Interface mutations in a minibinder for ribosomal protein bL21

The target is the large ribosomal subunit protein bL21 from the Terrabacteria group.

Target sequence: MYAIIATGGKQYKVSEGDVLDVEKLNAAVGDKVTFDQVLAISGDSLKVAGDVAGAKVEATVMDQGRGKKVVVYHFKPKTGYHKKNGHRQAYTRVKIDSIVG

Starting binder sequence: GNVAEVRRLMRLFRRKYEEAKDREEVQRSAITILVAAVRKAAEEGNEILKNVLKKELEVFLENMPEAKSARAMFRLMMRVLRQAAVNVVIAESQ

The predicted pose of the binder on its target:
Amino acid sequence: MYAIIATGGKQYKVSEGDVLDVEKLNAAVGDKVTFDQVLAISGDSLKVAGDVAGAKVEATVMDQGRGKKVVVYHFKPKTGYHKKNGHRQAYTRVKIDSIVG
Amino acid sequence: GNVAEVRRLMRLFRRKYEEAKDREEVQRSAITILVAAVRKAAEEGNEILKNVLKKELEVFLENMPEAKSARAMFRLMMRVLRQAAVNVVIAESQ
Repeated sequence: MYAIIATGGKQYKVSEGDVLDVEKLNAAVGDKVTFDQVLAISGDSLKVAGDVAGAKVEATVMDQGRGKKVVVYHFKPKTGYHKKNGHRQAYTRVKIDSIVG
Repeated sequence: GNVAEVRRLMRLFRRKYEEAKDREEVQRSAITILVAAVRKAAEEGNEILKNVLKKELEVFLENMPEAKSARAMFRLMMRVLRQAAVNVVIAESQ
């Protein structure tokens, strides 16, 4: 069973017990968060539209962090190459506790 | 009719693909279009189109992790929509 959730302008395919990084949420580590923009739930059959009205995904904040730098280019010796700290995006790591709906 | 609606979705998605910057944006557009189309068909009581599009949305969702690029995602969505057009014709003939 999985759900498709929308948060932070992105969409994620999630199952109960998954740990994933989402766009930064304003929450503390250990907080419960609810994703209420559920687009689909697939179990025995696919539920969408009115069938998922009121569906929610409950999660727990595991970490607040920034993405890794892109560091794989050090063997490209071209002059003018730059690493940009802009690769590091703020994210929230969550564990999916339950899919309700 | 229902085939014309599926062709309209194809044209809409092609425009979204031309505007898209990366794989994730193509994926988001595909899911948004399919979910909205299922919702619209359900609201109109159009059971044939609703059921065909729900099935093809499920196919899309199950296969999208294997589409590793914007182009692969585009091809997956177009394949899904072409199959929807075929399945509408089959369903309406019964």

Every structure and effect described here is a prediction, and none rests on a binding measurement.

1. The first mutant has aspartate in place of Pro65, in helix 3 of the binder. Set against the starting design, its predicted affinity comes out far ahead. The proline only grazes the target's Lys13, whereas aspartate forms a salt bridge with it, and on helix 2 the binder's Val35 comes to rest against the target's Val48. Giving the lysine an oppositely charged partner probably accounts for much of the gain, although removing a proline may also help the helix. Asp65 is carried forward.

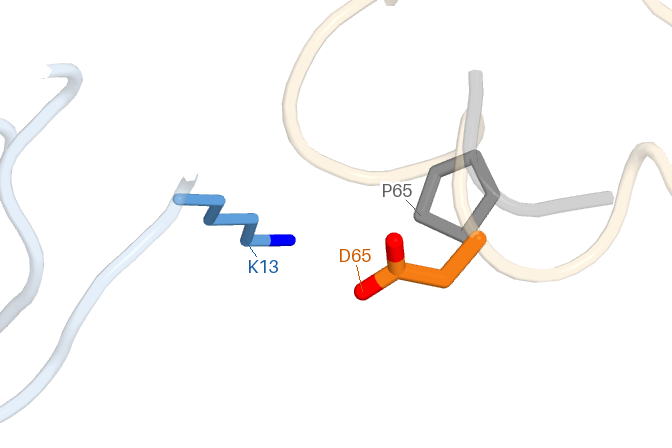
Aspartate in place of Pro65, with the old side chain in gray, the new one in orange and the target's Lys13 in blue. Throughout, dashed lines are the polar contacts of just the one model drawn; the description keeps to bonds found in a majority of the models.

2. With leucine in place of Arg28, in binder helix 2, predicted engagement with the target fades sharply relative to the best design so far. Both side chains lie against the target's Gln11, and the mutant adds a backbone hydrogen bond there. However, the binder's Thr32 loses its own hydrogen bond to Gln11. The long arginine may help hold the glutamine where Thr32 can reach it, and Arg28 stays.

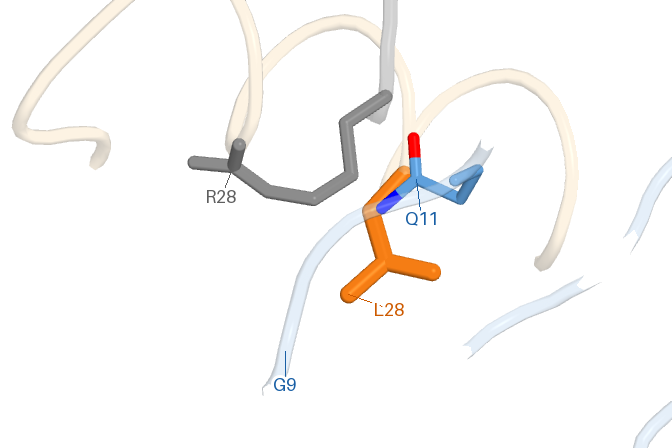
Leucine in place of Arg28, shown with the target's Gly9 and Gln11.

3. According to the model, alanine in place of Val35, in binder helix 2, greatly diminishes binding. Valine makes a hydrophobic contact with the target's Val48, which alanine's lone methyl group may be too short to maintain. The mutant cannot be placed reliably on the target, so this explanation rests on the old contact alone. Val35 is retained.

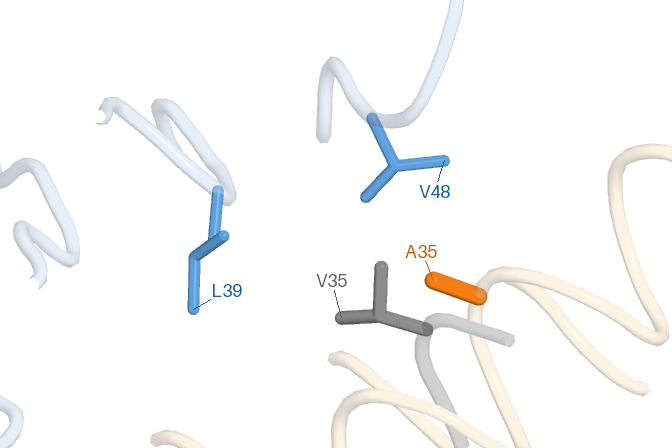
Alanine in place of Val35, shown with the target's Leu39 and Val48.

4. It would seem that methionine in place of Lys54, in binder helix 3, leaves predicted affinity lower. The lysine hydrogen-bonds to the backbone of the target's Leu46, leans on its Val48 and forms a salt bridge with its Asp51. Methionine fits against Leu46 and Val48 but makes neither polar interaction. Nonpolar contact apparently cannot make up for the charged amino group, and the mutation is dropped.

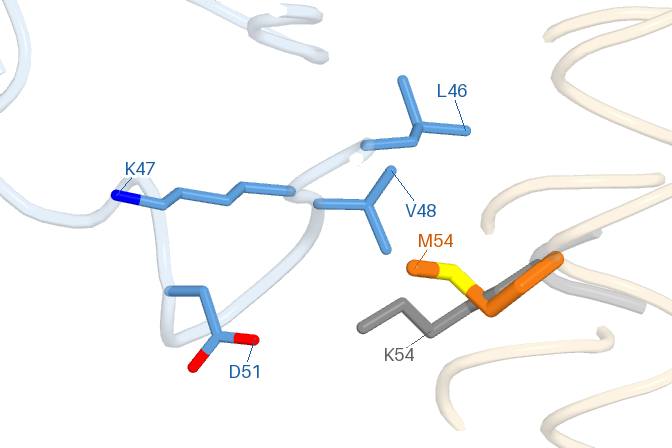
Methionine in place of Lys54, beside target residues Leu46, Val48 and Asp51.

5. This mutant carries histidine in place of Arg28 and glutamine in place of Ile31, both in binder helix 2. Its computed binding is much weaker. His28 touches the target's Lys10 as well as Gln11, and Gln31 hydrogen-bonds to Gln11 where isoleucine simply rested against it. Meanwhile, the hydrogen bonds from binder Thr32 to target Gln11 and from binder Lys54 to the target's Leu46 backbone disappear, and binder Val35 shifts from the target's Val48 to its Leu39. The losses seem to outweigh the new contacts, but neither mutation can be singled out, and neither is kept.

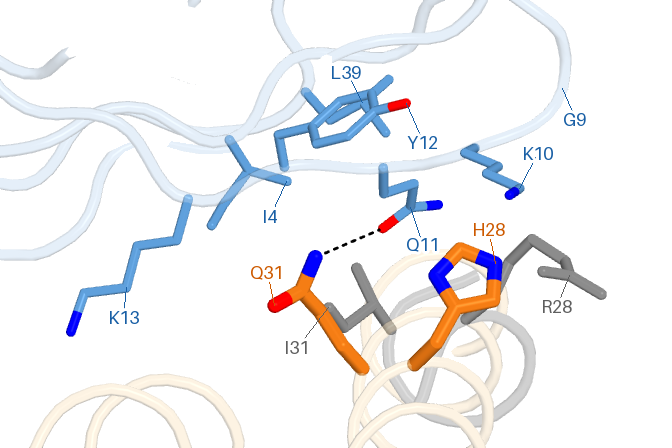
Histidine in place of Arg28 and glutamine in place of Ile31, with target residues including Lys10, Gln11 and Leu39.

6. With lysine in place of Glu58, in binder helix 3, modelled affinity comes out ahead of that of the best design so far. Glutamate merely lies against the target's Leu46. Lysine preserves that contact and adds hydrogen bonds to the target's Ser42 and the backbone of its Gly43. Hydroxyl and carbonyl oxygens both accept hydrogen bonds, so a long side chain ending in a donor plausibly suits this spot, where a target strand runs into a loop. Lys58 joins the design.

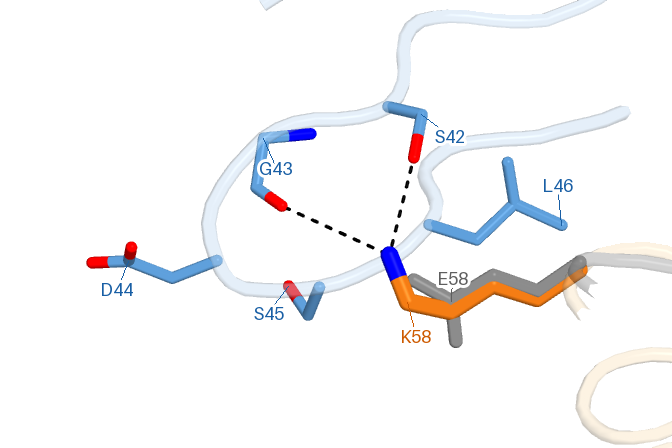
Lysine in place of Glu58, alongside the target segment from Ser42 to Leu46.

7. With tyrosine in place of Gln27, in binder helix 2, engagement with the target is expected to fade. Either residue makes only glancing contact with the target's Gln11, and the differences arise elsewhere. The binder's Arg28 now meets the target's Lys10, bringing like charges together. The hydrogen bond from binder Thr32 to Gln11 is lost, and binder Val35 and Met64 part from target Val48 and Lys13, respectively. The bulky ring may alter how the binder sits while adding little itself. Gln27 remains.

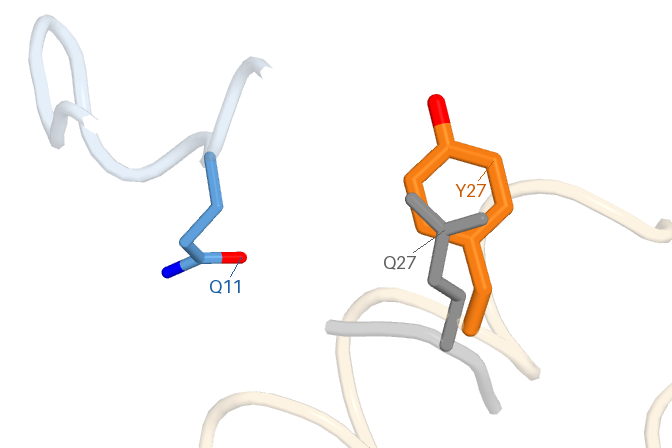
Tyrosine in place of Gln27, shown with the target's Gln11.

8. The model indicates that leucine in place of Arg39, in binder helix 2, strongly diminishes binding. Leucine still meets Ala49 in a target loop, as arginine does. Farther away, binder Ile31 and Val35 lose contact with target Gln11 and Val48, respectively, and binder Glu62 loses a hydrogen bond to target Tyr2. Such scattered losses suggest that the shorter, branched side chain shifts the binder as a whole. The mutation is set aside.

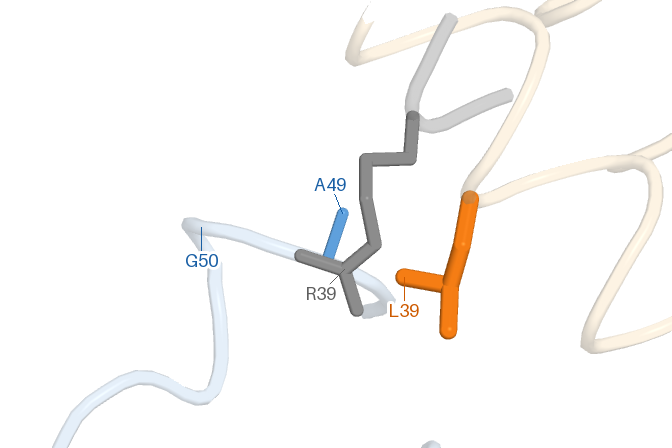
Leucine in place of Arg39, beside the target's Ala49 and Gly50.

9. Aspartate in place of Glu62, in binder helix 3, appears to leave predicted affinity higher. Glutamate lies against the target's Tyr2 and hydrogen-bonds to it. Aspartate gives up the packing but still bonds to Tyr2, and it gains a backbone hydrogen bond with the same residue. Since the charge is unchanged, the benefit probably comes from geometry: a side chain shorter by one methylene group may let the helix settle more favorably against this strand. Asp62 is carried forward.

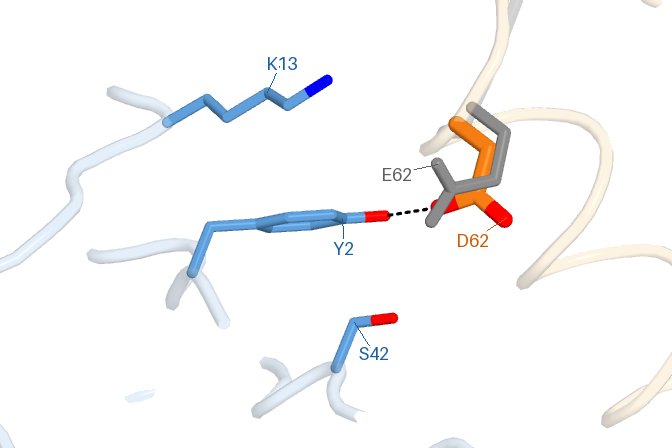
Aspartate in place of Glu62, with the target's Tyr2, Lys13 and Ser42.

10. Leucine in place of Ile31, in binder helix 2, is combined with tyrosine in place of Lys58, in helix 3. The calculation gives much weaker binding. In the best design so far, Ile31 rests on the target's Gln11, while Lys58 hydrogen-bonds to the target's Ser42 and Gly43 and touches its Leu46. No trustworthy arrangement of the mutant complex emerges, so the fate of those contacts is unknown, as is each mutation's share of the loss. Both are discarded.

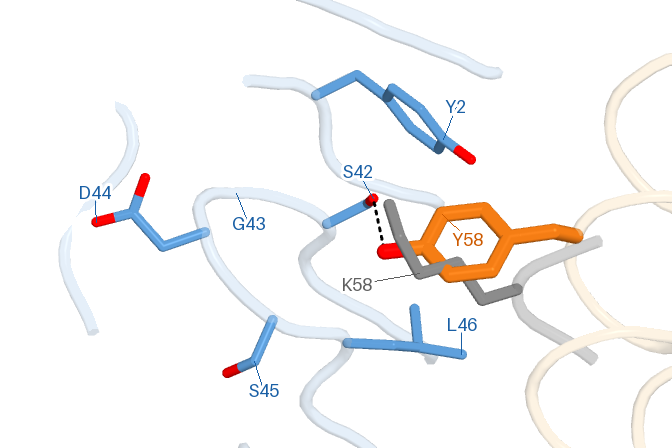
Tyrosine in place of Lys58, with target residues including Ser42, Gly43 and Leu46.

11. With methionine in place of Arg39, in binder helix 2, predicted affinity comes out behind that of the best design so far. Both residues sit against the target's Ala49, and the contacts do not explain the difference. Taken with mutant 8, the result suggests that arginine's length or charge contributes something these nonpolar side chains lack. Arg39 stays.

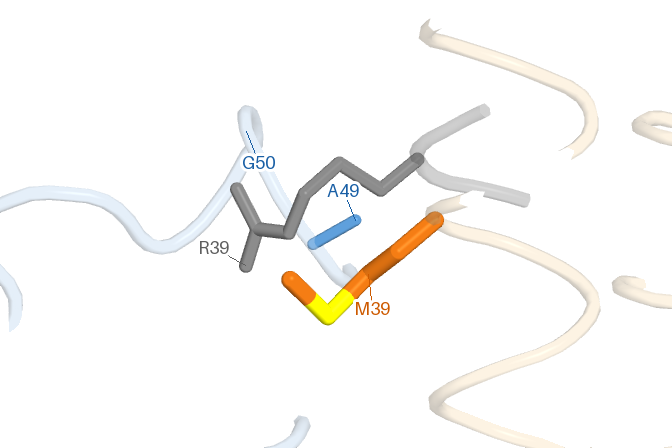
Methionine in place of Arg39, beside the target's Ala49 and Gly50.

12. This mutant has isoleucine in place of Thr32, in binder helix 2, and alanine in place of Leu61, in helix 3. Its modelled engagement with the target falls steeply. Isoleucine lacks threonine's hydroxyl group, and the hydrogen bond to the target's Gln11 gives way to a faint touch. Alanine keeps the contact with target Tyr2 and the backbone hydrogen bond to target Lys13 but no longer reaches target Ile4. The binder's Val35 and Leu57 also come away from the target's Val48. Either mutation could contribute, and neither is adopted.

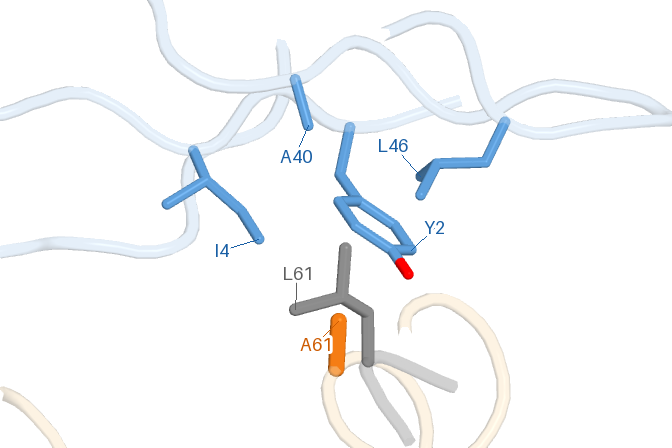
Alanine in place of Leu61 in the double mutant, with the target's Tyr2, Ile4, Ala40 and Leu46.

13. From what the model says, leucine in place of Arg28 together with methionine in place of Arg39, both in binder helix 2, greatly diminishes binding. The new residues keep the contacts with target Gln11 and Ala49, respectively, and backbone hydrogen bonds appear between Leu28 and Gln11 and between binder Asp62 and target Lys13. Yet binder Thr32 again loses its bond to Gln11, and binder Val35 and Lys54 leave the target's Val48. Each mutation is unfavorable alone (mutants 2 and 11), and pairing them brings no rescue. Both arginines remain.

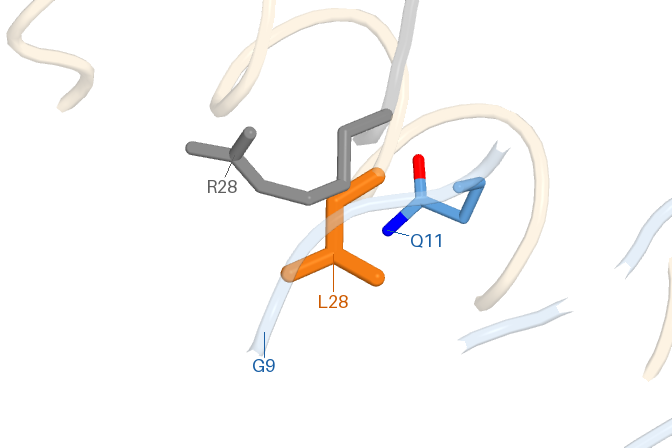
Leucine in place of Arg28 in the double mutant, with the target's Gly9 and Gln11.

14. It would seem that leucine in place of Ile31, now alone in binder helix 2, leaves predicted affinity much lower. Leucine still touches the target's Gln11, but binder Thr32 loses its hydrogen bond to that residue, binder Val35 leaves target Val48, and binder Asp62 loses its backbone bond with target Tyr2. The two side chains are isomers, so shape is the likely cause: isoleucine branches at the beta carbon, leucine one carbon farther out. This mutation could suffice to explain mutant 10, which leaves the effect of tyrosine there unresolved. Ile31 is retained.

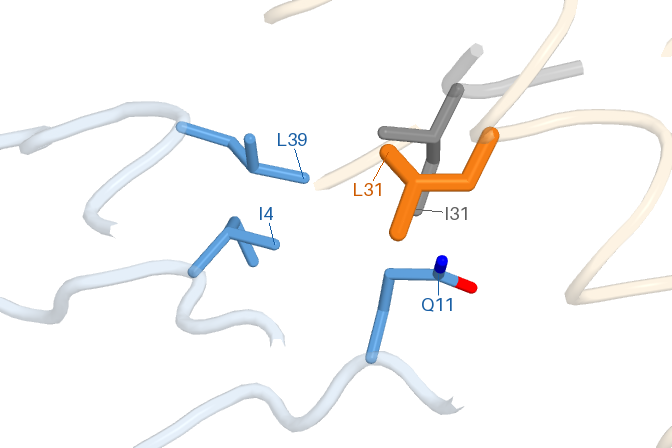
Leucine in place of Ile31, with the target's Ile4, Gln11 and Leu39.

15. For valine in place of Ile31, at the same helix 2 site, computed binding is about the same as in the best design so far. Valine rests against the target's Gln11 as isoleucine does, and the other contacts hold. Because valine also branches at the beta carbon, the result supports the idea that branching close to the backbone matters more here than an extra carbon. With no clear gain, the design keeps Ile31.

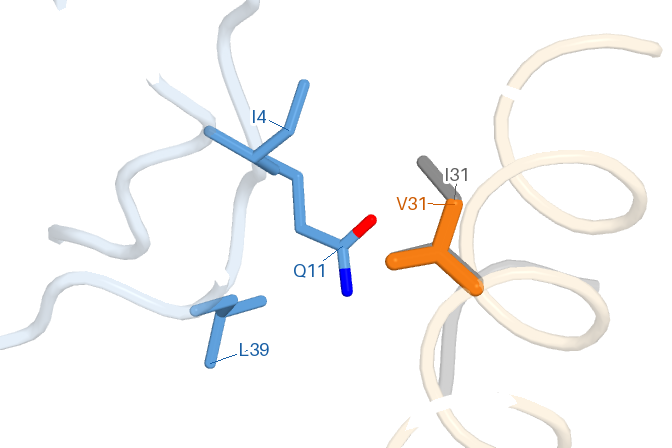
Valine in place of Ile31, with the target's Ile4, Gln11 and Leu39.

16. With tryptophan in place of Leu61, in binder helix 3, predicted affinity comes out far behind that of the best design so far. Leucine nestles against Tyr2 and Ile4 on a target strand and makes a backbone hydrogen bond with the target's Lys13. The large indole ring may not fit that space, although the mutant's position on the target is too uncertain to confirm a clash. The mutation is dropped.

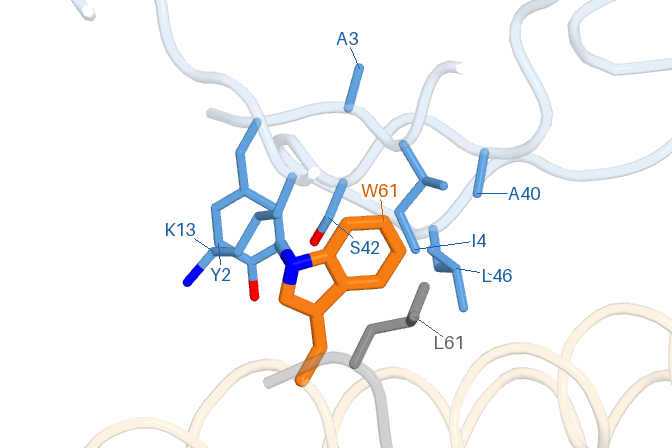
Tryptophan in place of Leu61, with target residues including Tyr2, Ile4 and Lys13.

17. Leucine in place of Thr32, in binder helix 2, is paired with tyrosine in place of Asp62, in helix 3. Engagement with the target is predicted to fade sharply. The hydrogen bonds from these positions to the target's Gln11 and Tyr2 vanish: Leu32 only skims target Leu39, and Tyr62 scarcely meets target Tyr2 and Lys13. Binder Ile31 also parts from Gln11, and binder Lys58 loses its bond to target Ser42. Exchanging small polar groups for bulkier ones appears costly, though the two effects cannot be separated. Neither mutation is kept.

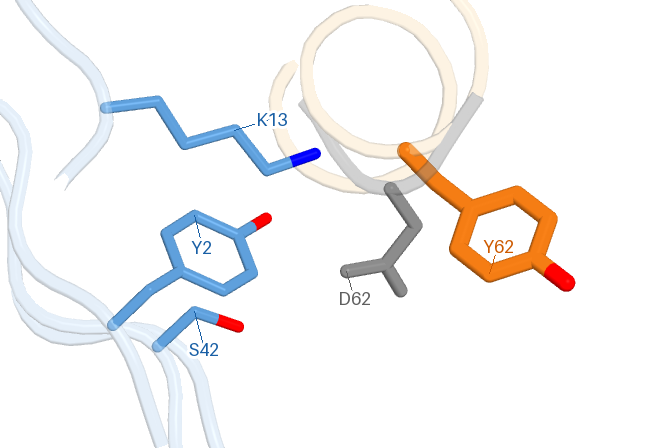
Tyrosine in place of Asp62, with the target's Tyr2, Lys13 and Ser42.

18. The model suggests that alanine in place of Leu61, alone in binder helix 3, diminishes binding. Contact with the target's Tyr2 and the backbone hydrogen bond to its Lys13 survive, but contact with its Ile4 does not. Together with mutant 16, this points to a site suited to a medium-sized hydrophobic residue. The loss is smaller than in mutant 12, which implies that isoleucine in place of Thr32 adds to the damage there. Leu61 stays.

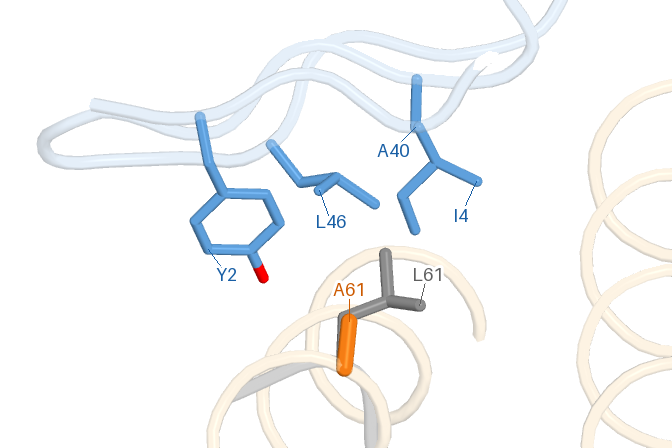
Alanine in place of Leu61, with the target's Tyr2, Ile4, Ala40 and Leu46.

19. This mutant has asparagine in place of Thr32, in binder helix 2, and methionine in place of Leu57, in helix 3. Its computed binding is tighter. Asparagine preserves the hydrogen bond to the target's Gln11, and methionine, like leucine, lies across the target's Leu46 and Val48. Binder Lys54 gains a hydrogen bond to the Leu46 backbone, as seen in the starting design, while binder Lys58 slips off Leu46. The pair may refine the fit while conserving the chemistry of each site, but neither mutation can be credited alone. Both are carried forward.

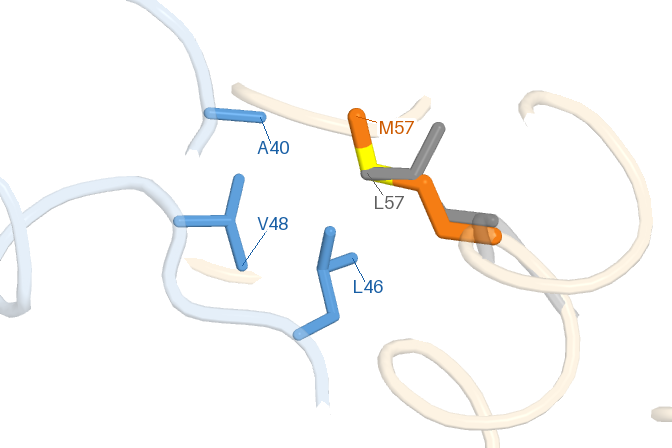
Methionine in place of Leu57, with the target's Ala40, Leu46 and Val48.

Mutant 19 is the best design overall and is predicted to bind far better than the starting design. It differs from the start by having Asn32, Met57, Lys58, Asp62 and Asp65.

Final binder sequence: GNVAEVRRLMRLFRRKYEEAKDREEVQRSAINILVAAVRKAAEEGNEILKNVLKKEMKVFLDNMDEAKSARAMFRLMMRVLRQAAVNVVIAESQ

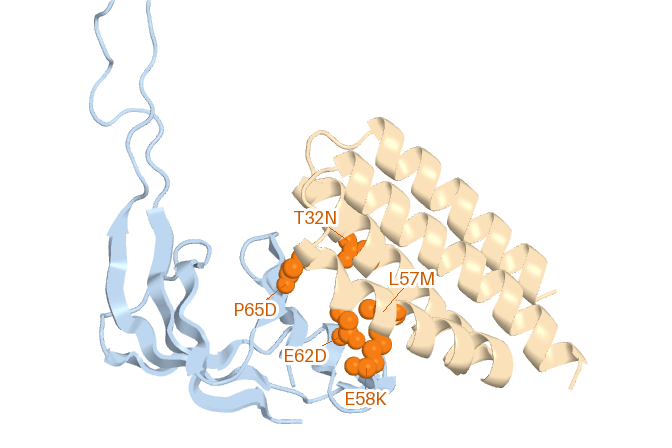
The whole final complex, with the target in pale blue, the binder in pale orange and the side chains that differ from the start as orange spheres.

The predictions favor a binder that meets this target with helices 2 and 3. Around the target's Gln11, they favor arginine at binder position 28, a beta-branched isoleucine or valine at 31, and a small hydrogen-bonding residue, asparagine or threonine, at 32. Every mutant seen to lose the bond between position 32 and Gln11 has weaker predicted binding. The target's Leu46 and Val48 are best covered by hydrophobic side chains, with valine at binder position 35 and methionine or leucine at 57. Binder Val38 also touches Val48, though it is never varied. Beside the target's Ala49, arginine is preferred at binder position 39.

Along helix 3, the predictions favor leucine at 61 against the target's Tyr2 and Ile4, flanked by well-matched polar groups. These are lysine at 54 for the target's Asp51 and Leu46 backbone, lysine at 58 for its Ser42 and Gly43, aspartate at 62 for its Tyr2, and aspartate at 65 for its Lys13. They argue against nonpolar replacements for the long basic residues at binder positions 28, 39 and 54, alanine at 35 or 61, leucine at 31, and large aromatic rings at 27 or 61.